# Reading a minibinder's interface with OZSIB_0600

The target is the UPF0102 protein OZSIB_0600, from Bacteria candidate phyla, and the binder is a 65-residue miniprotein. All structures and outcomes here are computed predictions, and none is an experimental measurement.

Target sequence, possibly one domain of the protein: MTKTRQSLGRRGEELAAALLEGKGMVILGRNVRTRYGELDLVARDGDTVVFVEVRSRTQTAHGDPLETVSRAKQGRVTRMARWYLAAHHLPADTYCRFDVVGVVFAPGCPPQVTHVVNAFWA

Starting binder: PSIEELIEVAITRLEELYRLRAEPYKAPPGLSPEEREAARRRYRRQVEINIRFYRLYLADLRALQ

Predicted complex (target, then binder):
């Protein structure tokens, strides 16, 4: 269980990063962790820093990976985003947004990867 | 970085944002009047968003002390 979930998460993040790069975005950070929380991916899209939450599941698992990110999770991601901007000395007026990438794995099929721009607001 | 150091940085960024809010917006050259106004509104909105952003961050940091 734990191993499979960790492996799916890593695979999902790799697919998400590839999708974002294919759209011309630049990956600035992956699995950014502090004692205050975690950020799955941080990317740049033009003048905007994009904080990306990656959600993975198998087709047999419960839940829709594209469902609205819970308010508690939004709070944790937003807290980490605030830290990230300050810690990396990005200008105080930096444009930013929050995206979600959902990944669904199914046997015998390529993974389905969906990108939701502006999935939630700071 | 300690929570105290993060608090000091957040305060500094808020002070900078308040100054930026008070200053006239300087648009990139080559924009039409309509494009200049759209760029100004986008920037002003972002400054307000970032002020709220750092106010919430500061509150969170103080709660962790």
């Amino acid at each position: 269980m734990t191993k499979t979930r960790q492996s799916l998460g890593r695979r999902g993040e790799e697919l998400a990063a590839a999708l974002l790069e294919g759209k011309g975005m630049v990956i600035l950070g992956r699995n950014v962790r502090t004692r205050y929380g975690e950020l799955d991916l941080v990317a740049r899209d033009g003048d905007t820093v994009v904080f990306v939450e990656v959600r993975s599941r198998t087709q047999t698992a419960h839940g829709d990976p594209l469902e609205t990110v819970s308010r508690a999770k939004q709070g944790r991601v937003t807290r980490m985003a605030r830290w990230y901007l300050a810690a990396h000395h990005l200008p105080a007026d930096t444009y930013c947004r929050f995206d979600v990438v959902g990944v669904v794995f199914a046997p015998g099929c390529p993974p389905q990867v969906t990108h939701v721009v502006n999935a939630f607001w700071a | 970085p300690s929570i105290e150091e993060l608090i000091e940085v957040a305060i500094t960024r808020l002070e900078e944002l308040y100054r930026l809010r008070a200053e006239p917006y300087k648009a990139p050259p080559g924009l039409s009047p309509e494009e200049r106004e759209a760029a100004r509104r986008r920037y002003r909105r972002q400054v307000e968003i970032n002020i709220r952003f750092y106010r919430l961050y500061l509150a969170d940091l103080r709660a962790l002390q």

The starting design lays two helices against the target. Near the beginning of helix 1, I3 and L6 rest on target Y36, while R13, E16, L17 and L20 line up along the target loop containing A92 and D93. Helix 2 runs back from R42, beside target D47 and Y95, through N50 at that same loop, to F53 and Y57 against target R82.

Every replacement is in the binder, and each variant is built from the running best and compared with it.

## The loops around target D93 and D47

Q: What does R13M+L20Q do in helix 1?

A: Predicted affinity falls sharply, and no reliable pose emerges. Binder R13 had packed against target A86 and A92 and hydrogen-bonded to the L90 backbone, while binder L20 lay against target D93. Methionine cannot donate that bond, and glutamine makes a greasy position polar. This pair cannot tell us which matters more.

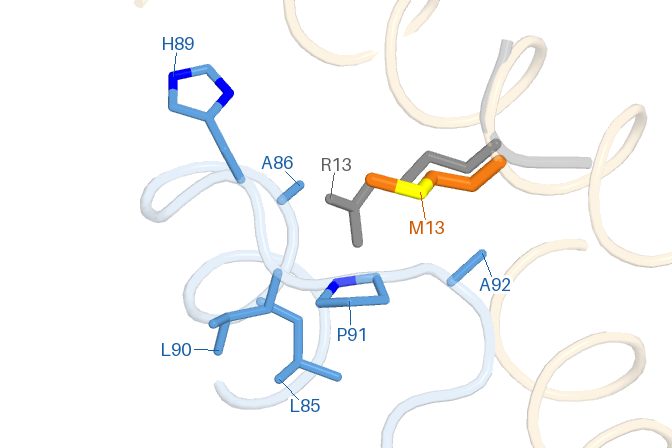
R13M near target A86, L90 and A92, with the old side chain gray, the new one orange and target residues blue. Dashes in these pictures mark polar contacts in a single prediction; only those that persist from model to model count as bonds in the text.

Q: How does L6A+R42M, one replacement in each helix, fare?

A: The calculation strongly disfavors it and cannot place the binder with confidence. Alanine shortens the side chain that touched target Y36. Methionine removes the charge with which binder R42 formed a salt bridge to target D47. Either loss could loosen the fit.

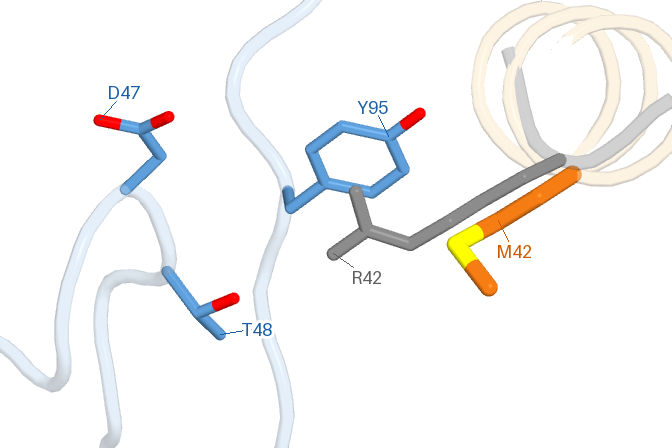
R42M beside target D47, T48 and Y95.

## The R82 helix and its neighboring loop

Q: What happens with F53M, midway along helix 2?

A: The modelled interaction gets stronger. The phenylalanine touched target T78, A81, R82 and A122, whereas methionine touches T78 and W121. A flexible chain may settle here more easily than a bulky phenyl ring, though the contacts alone do not explain the gain. F53M joins the running best.

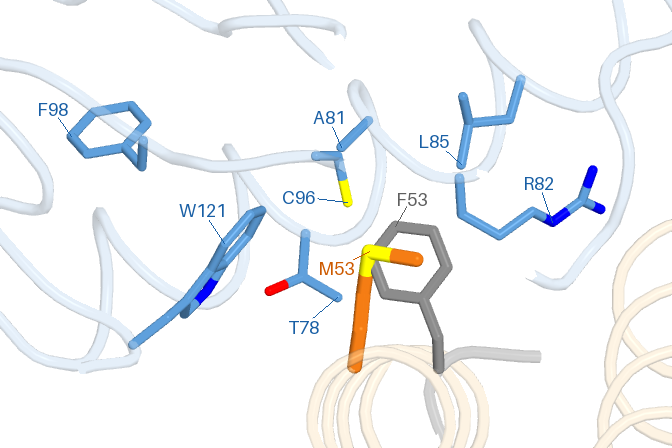
F53M among target T78, A81, R82 and W121.

Q: What about Y43R+V47I, earlier in helix 2?

A: Predicted affinity falls. Binder Y43 hydrogen-bonded to target D93 and packed against D93 and Y95. Arginine makes a salt bridge to D93 but gives up the packing, and binder position 47 only grazes D93 with either side chain. The charge pair may be a poor trade for tyrosine's fit, although the isoleucine could also contribute.

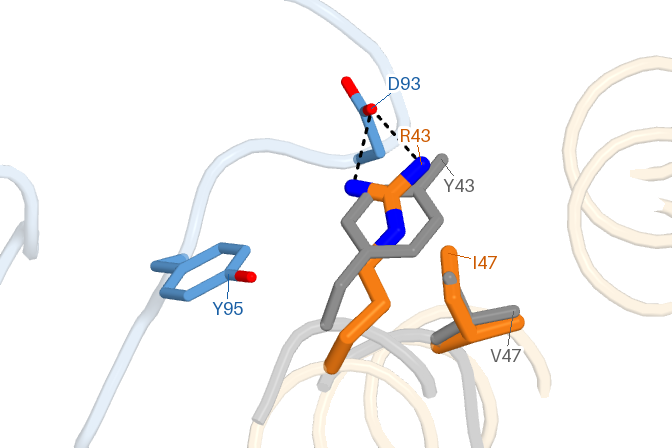
Y43R+V47I with target D93 and Y95.

Q: Where does R13W+N50V lead?

A: To a much weaker modelled interaction, with no dependable pose. Binder R13 bonded to the backbone of target L90, and binder N50 to that of A92 and T94. Valine has no side-chain group for such bonds, and tryptophan brings a large, rigid ring. Lost bonding or crowding could be responsible.

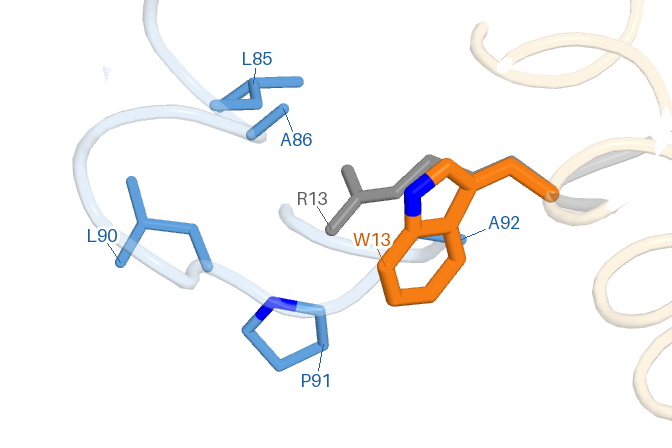
R13W near target A86, L90 and A92, with the variant laid onto the earlier design's pose.

Q: How does the calculation treat P1D+M53H?

A: It favors the pair, and both are carried forward. Histidine packs against target T78, R82, F98 and A122 and hydrogen-bonds to R82. Binder D1 only brushes target Y36, where proline had backbone bonds to R35 and Y36. Elsewhere, binder R45 reaches target W121, N50 bonds to target R82, and L64 meets target Y36. A compact polar ring may suit this partly polar patch, but the gain belongs to the pair.

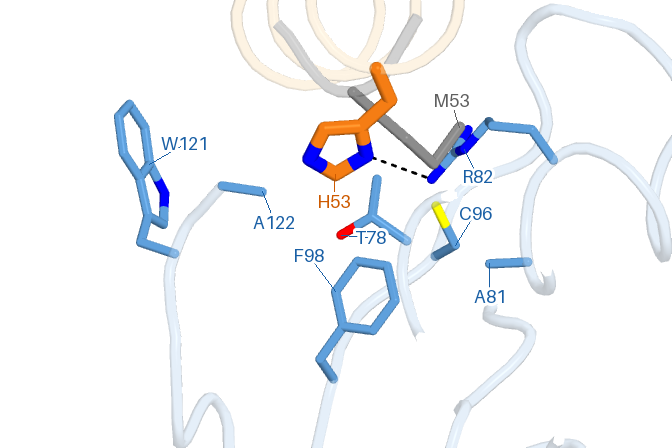
M53H among target T78, R82, F98 and A122.

Q: What does D60E do, late in helix 2?

A: Predicted affinity holds about level, so D60 stays. Both acids form a salt bridge with target R79, which suggests that the charge can be presented at either length. The bond from binder H53 to target R82 and the contact of binder R45 with target W121 disappear without evident cost.

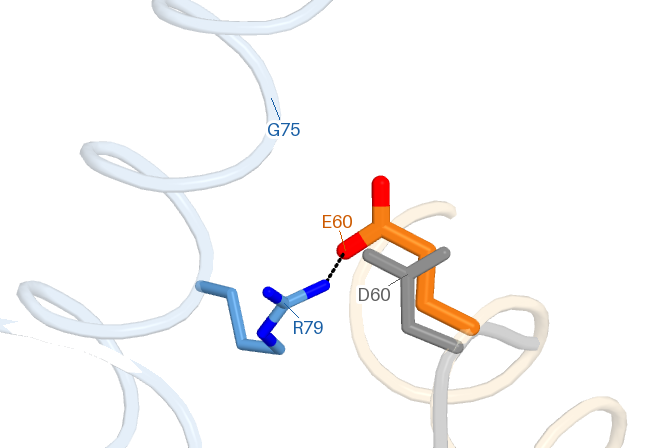
D60E near target G75 and R79.

Q: What follows from H53M+Y57L?

A: Predicted affinity rises, making this the running best. Methionine gives up histidine's hydrogen bond and now lies against target R82, L85 and C96, a different seat from its earlier one. Leucine keeps tyrosine's contacts with target R82 and W83 but leaves R79.

Helix 1 changes partners too. Binder I3 and L6 leave target Y36, L6 and V9 meet target A86 as R13 leaves it, and D1 hydrogen-bonds to target H89. Since methionine has already been tried alongside Y57, the smaller leucine plausibly helps the binder settle into this arrangement, with nonpolar side chains against the target helix.

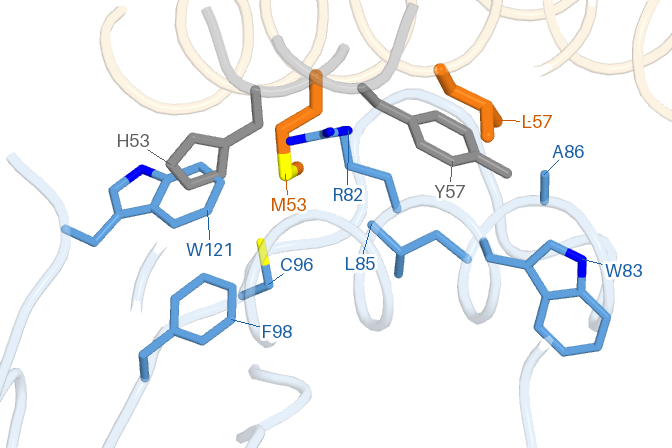
H53M+Y57L against target R82, W83, L85 and C96.

Q: What is the result of R13L+N50Q?

A: The modelled interaction gets far weaker. Leucine still touches target A92 but loses arginine's bonds to the H89 and L90 backbone. Glutamine, one carbon longer than asparagine, keeps the bond to the target T94 backbone and misses A92. Binder Y43 also loses its bond to target D93, and M53 shifts from target L85 to A81. Backbone bonds demand precise geometry, so asparagine's length may matter, though its effect is not isolated.

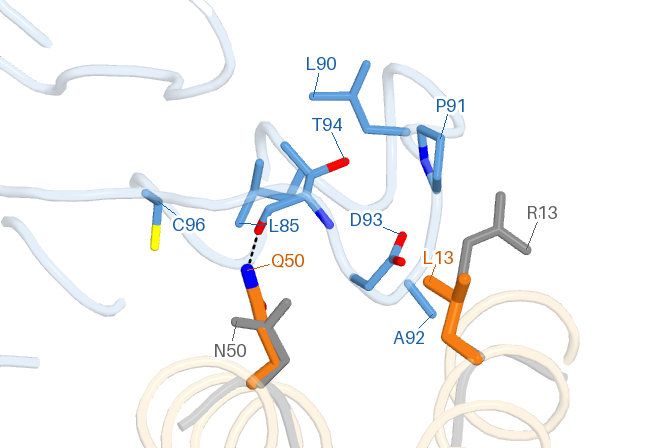
N50Q and R13L along target L90, A92, D93 and T94.

Q: How does M53V+L57Y compare?

A: It is heavily disfavored by the calculation. Valine touches target T78 and R82 without reaching L85 or C96, and tyrosine trades target W83 for R79. Binder L6 returns to target Y36, while the helix 1 contacts with target A86 and H89 vanish. This looks like a return toward the earlier arrangement, which valine's short reach, tyrosine's bulk or both could cause.

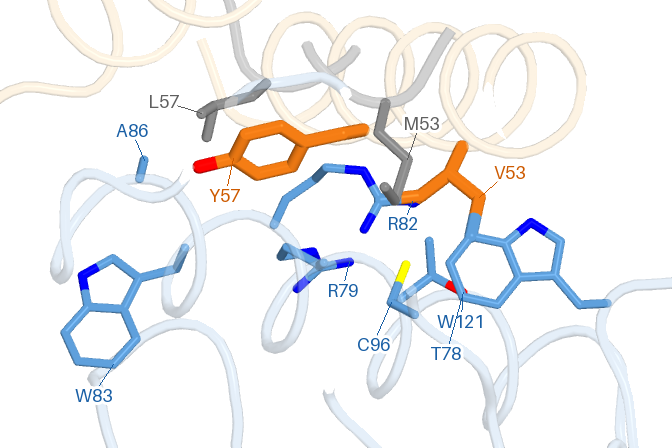
M53V+L57Y near target T78, R79, R82 and W83.

## Along the flanks of the interface

Q: What does D1H+L64A do at the binder's two ends?

A: It leaves predicted affinity essentially unchanged and is not kept. Histidine replaces aspartate's bond to target H89 with one to the A87 backbone, and packs against both residues. Alanine keeps only a faint contact with target R35, where leucine had packed. The ends seem tolerant, unless a gain and a loss cancel.

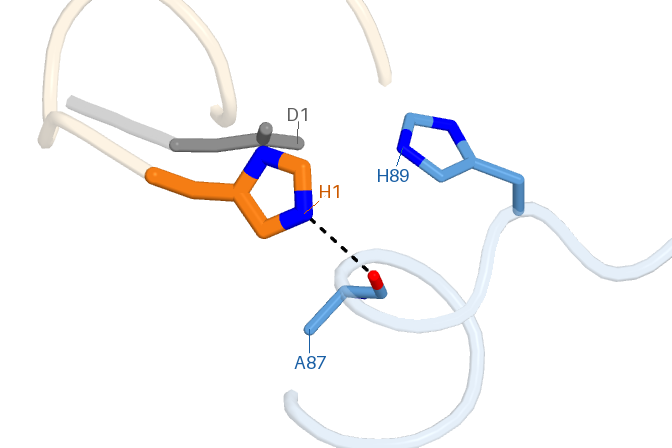
D1H beside target A87 and H89.

Q: And Y43W+L56Q, both in helix 2?

A: The modelled interaction weakens. Tryptophan retains the hydrogen bond to target D93 and the contact with Y95, but no longer packs against D93. Glutamine touches target R82, as leucine did. The larger ring may fit less closely, or the polar amide may be a poorer partner for the arginine's hydrocarbon stem.

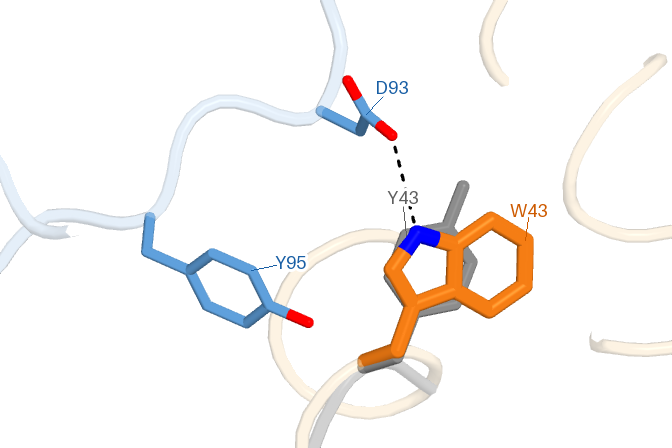
Y43W with target D93 and Y95.

Q: What comes of L20N+D60K?

A: Predicted affinity drops steeply, and the binder's placement becomes uncertain. In the running best, binder D60 forms salt bridges with target R79 and R82, so lysine would bring a positive charge up to positive neighbors. Repulsion is a reasonable inference, but asparagine also replaces the leucine resting on target D93.

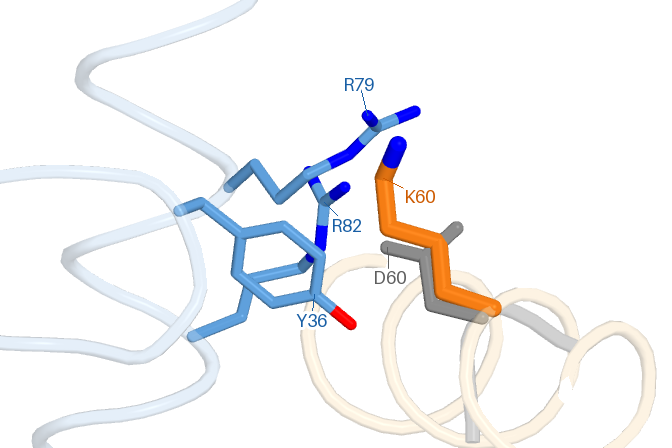
D60K near target R79 and R82, with the variant laid onto the earlier design's pose.

Q: How does E16D+L20Y fare in helix 1?

A: The calculation shows no clear preference, and the running best stands. The shorter aspartate hardly reaches target A92, while tyrosine packs against target D93 as leucine did. Position 20 apparently has room for a ring, and the contact from position 16 seems dispensable.

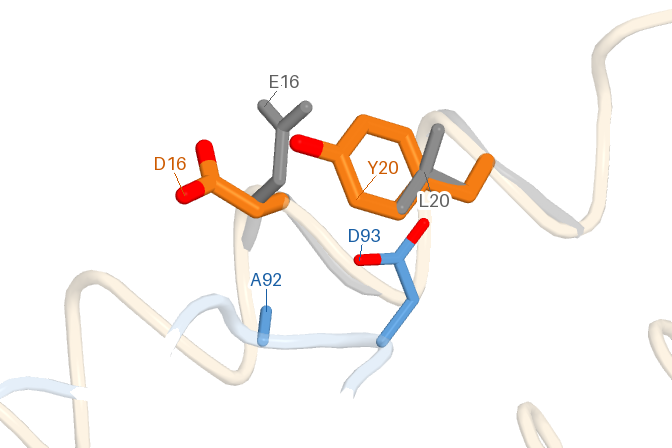
L20Y and E16D beside target A92 and D93.

Q: What happens with R42Q+L57V?

A: This pair is strongly disfavored, and the prediction yields no trustworthy pose. Binder R42 had a salt bridge to target D47, a hydrogen bond to T48 and packing against Y95. Neutral glutamine cannot keep the salt bridge. Valine, shorter than leucine and less comfortable in a helix, may also fall short of target R82 and W83.

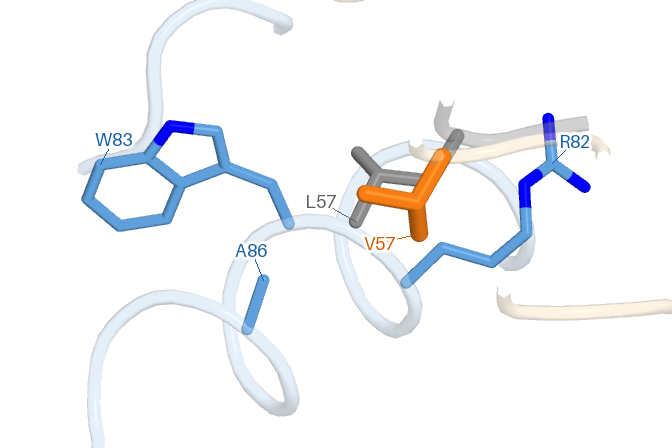
L57V near target R82, W83 and A86.

Q: What is the effect of V9L+R42F?

A: Predicted affinity falls a long way. Binder position 9 still touches target A86. Phenylalanine keeps the packing against target Y95 but loses the polar links to D47 and T48, and neighboring binder Y43 lets go of target D93. Together with the methionine and glutamine variants, this points to arginine's charge, although each carried a second replacement.

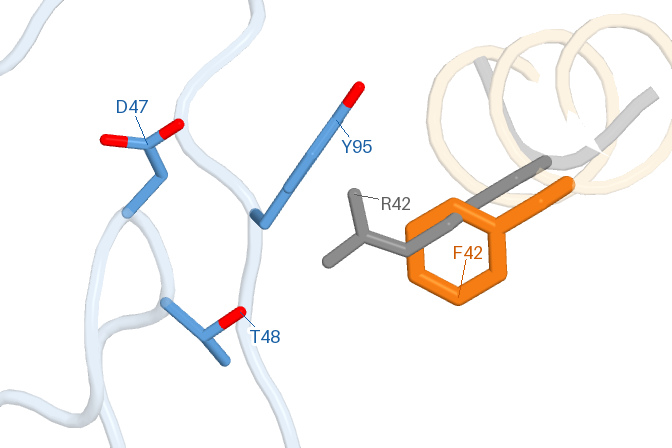
R42F beside target D47, T48 and Y95.

Q: What does R13M do by itself?

A: The modelled interaction stays about as strong, and R13 is retained. Methionine loses the bonds to the target H89 and L90 backbone but packs against H89 and A92, so those bonds appear replaceable. That shifts suspicion toward L20Q, N50V and N50Q in the earlier pairs. It is not proof, since some had a different background, and leucine or tryptophan may fit position 13 less well than methionine.

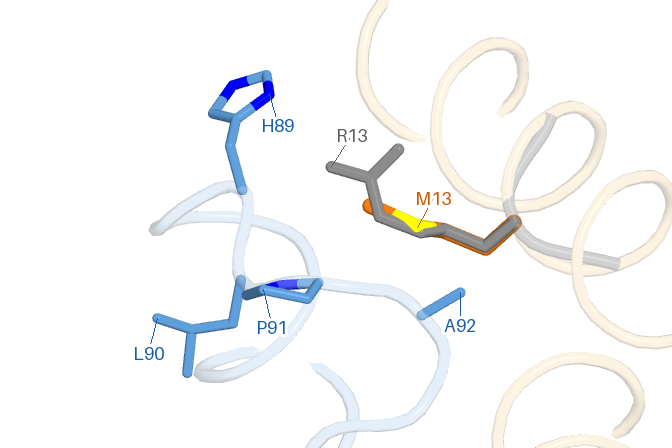
R13M against target H89, L90, P91 and A92.

## What the target asks of a binder

The best design overall is the starting sequence with P1D+F53M+Y57L. The calculation favors it strongly over the start and models its interface with confidence.

Its sequence is: DSIEELIEVAITRLEELYRLRAEPYKAPPGLSPEEREAARRRYRRQVEINIRMYRLLLADLRALQ

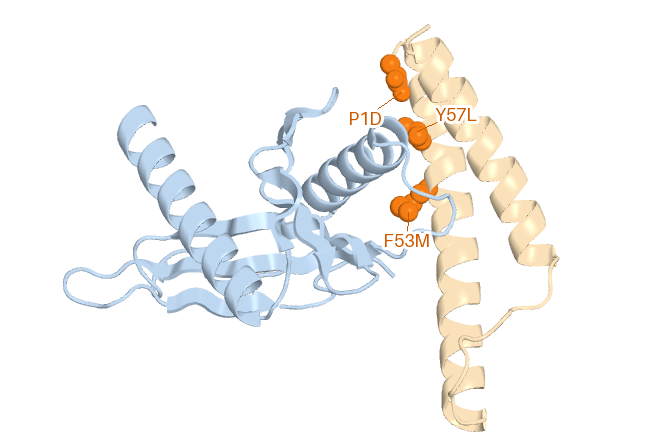
The whole final complex, with the target pale blue, the binder pale orange and side chains that differ from the start as orange spheres.

The predictions favor a nonpolar center against the target helix: binder M53 reaching target R82, L85 and C96, L57 on target R82 and W83, and L6 and V9 on target A86. Polar anchors surround it. Binder R42 pairs with target D47, Y43 both bonds to and packs against target D93, and N50 meets the backbone of target A92 and T94. An acid at binder position 60 faces target R79 and R82.

The calculation is more permissive at the binder's ends and at position 16, and it accepts methionine at 13 and tyrosine at 20. It disfavors variants that remove the charge at 42, reverse it at 60, replace Y43 or N50, put valine at 53 or 57, shorten L6 to alanine, or put a polar amide at 20 or 56. These warnings all come from paired replacements, so each is an inference about the individual position.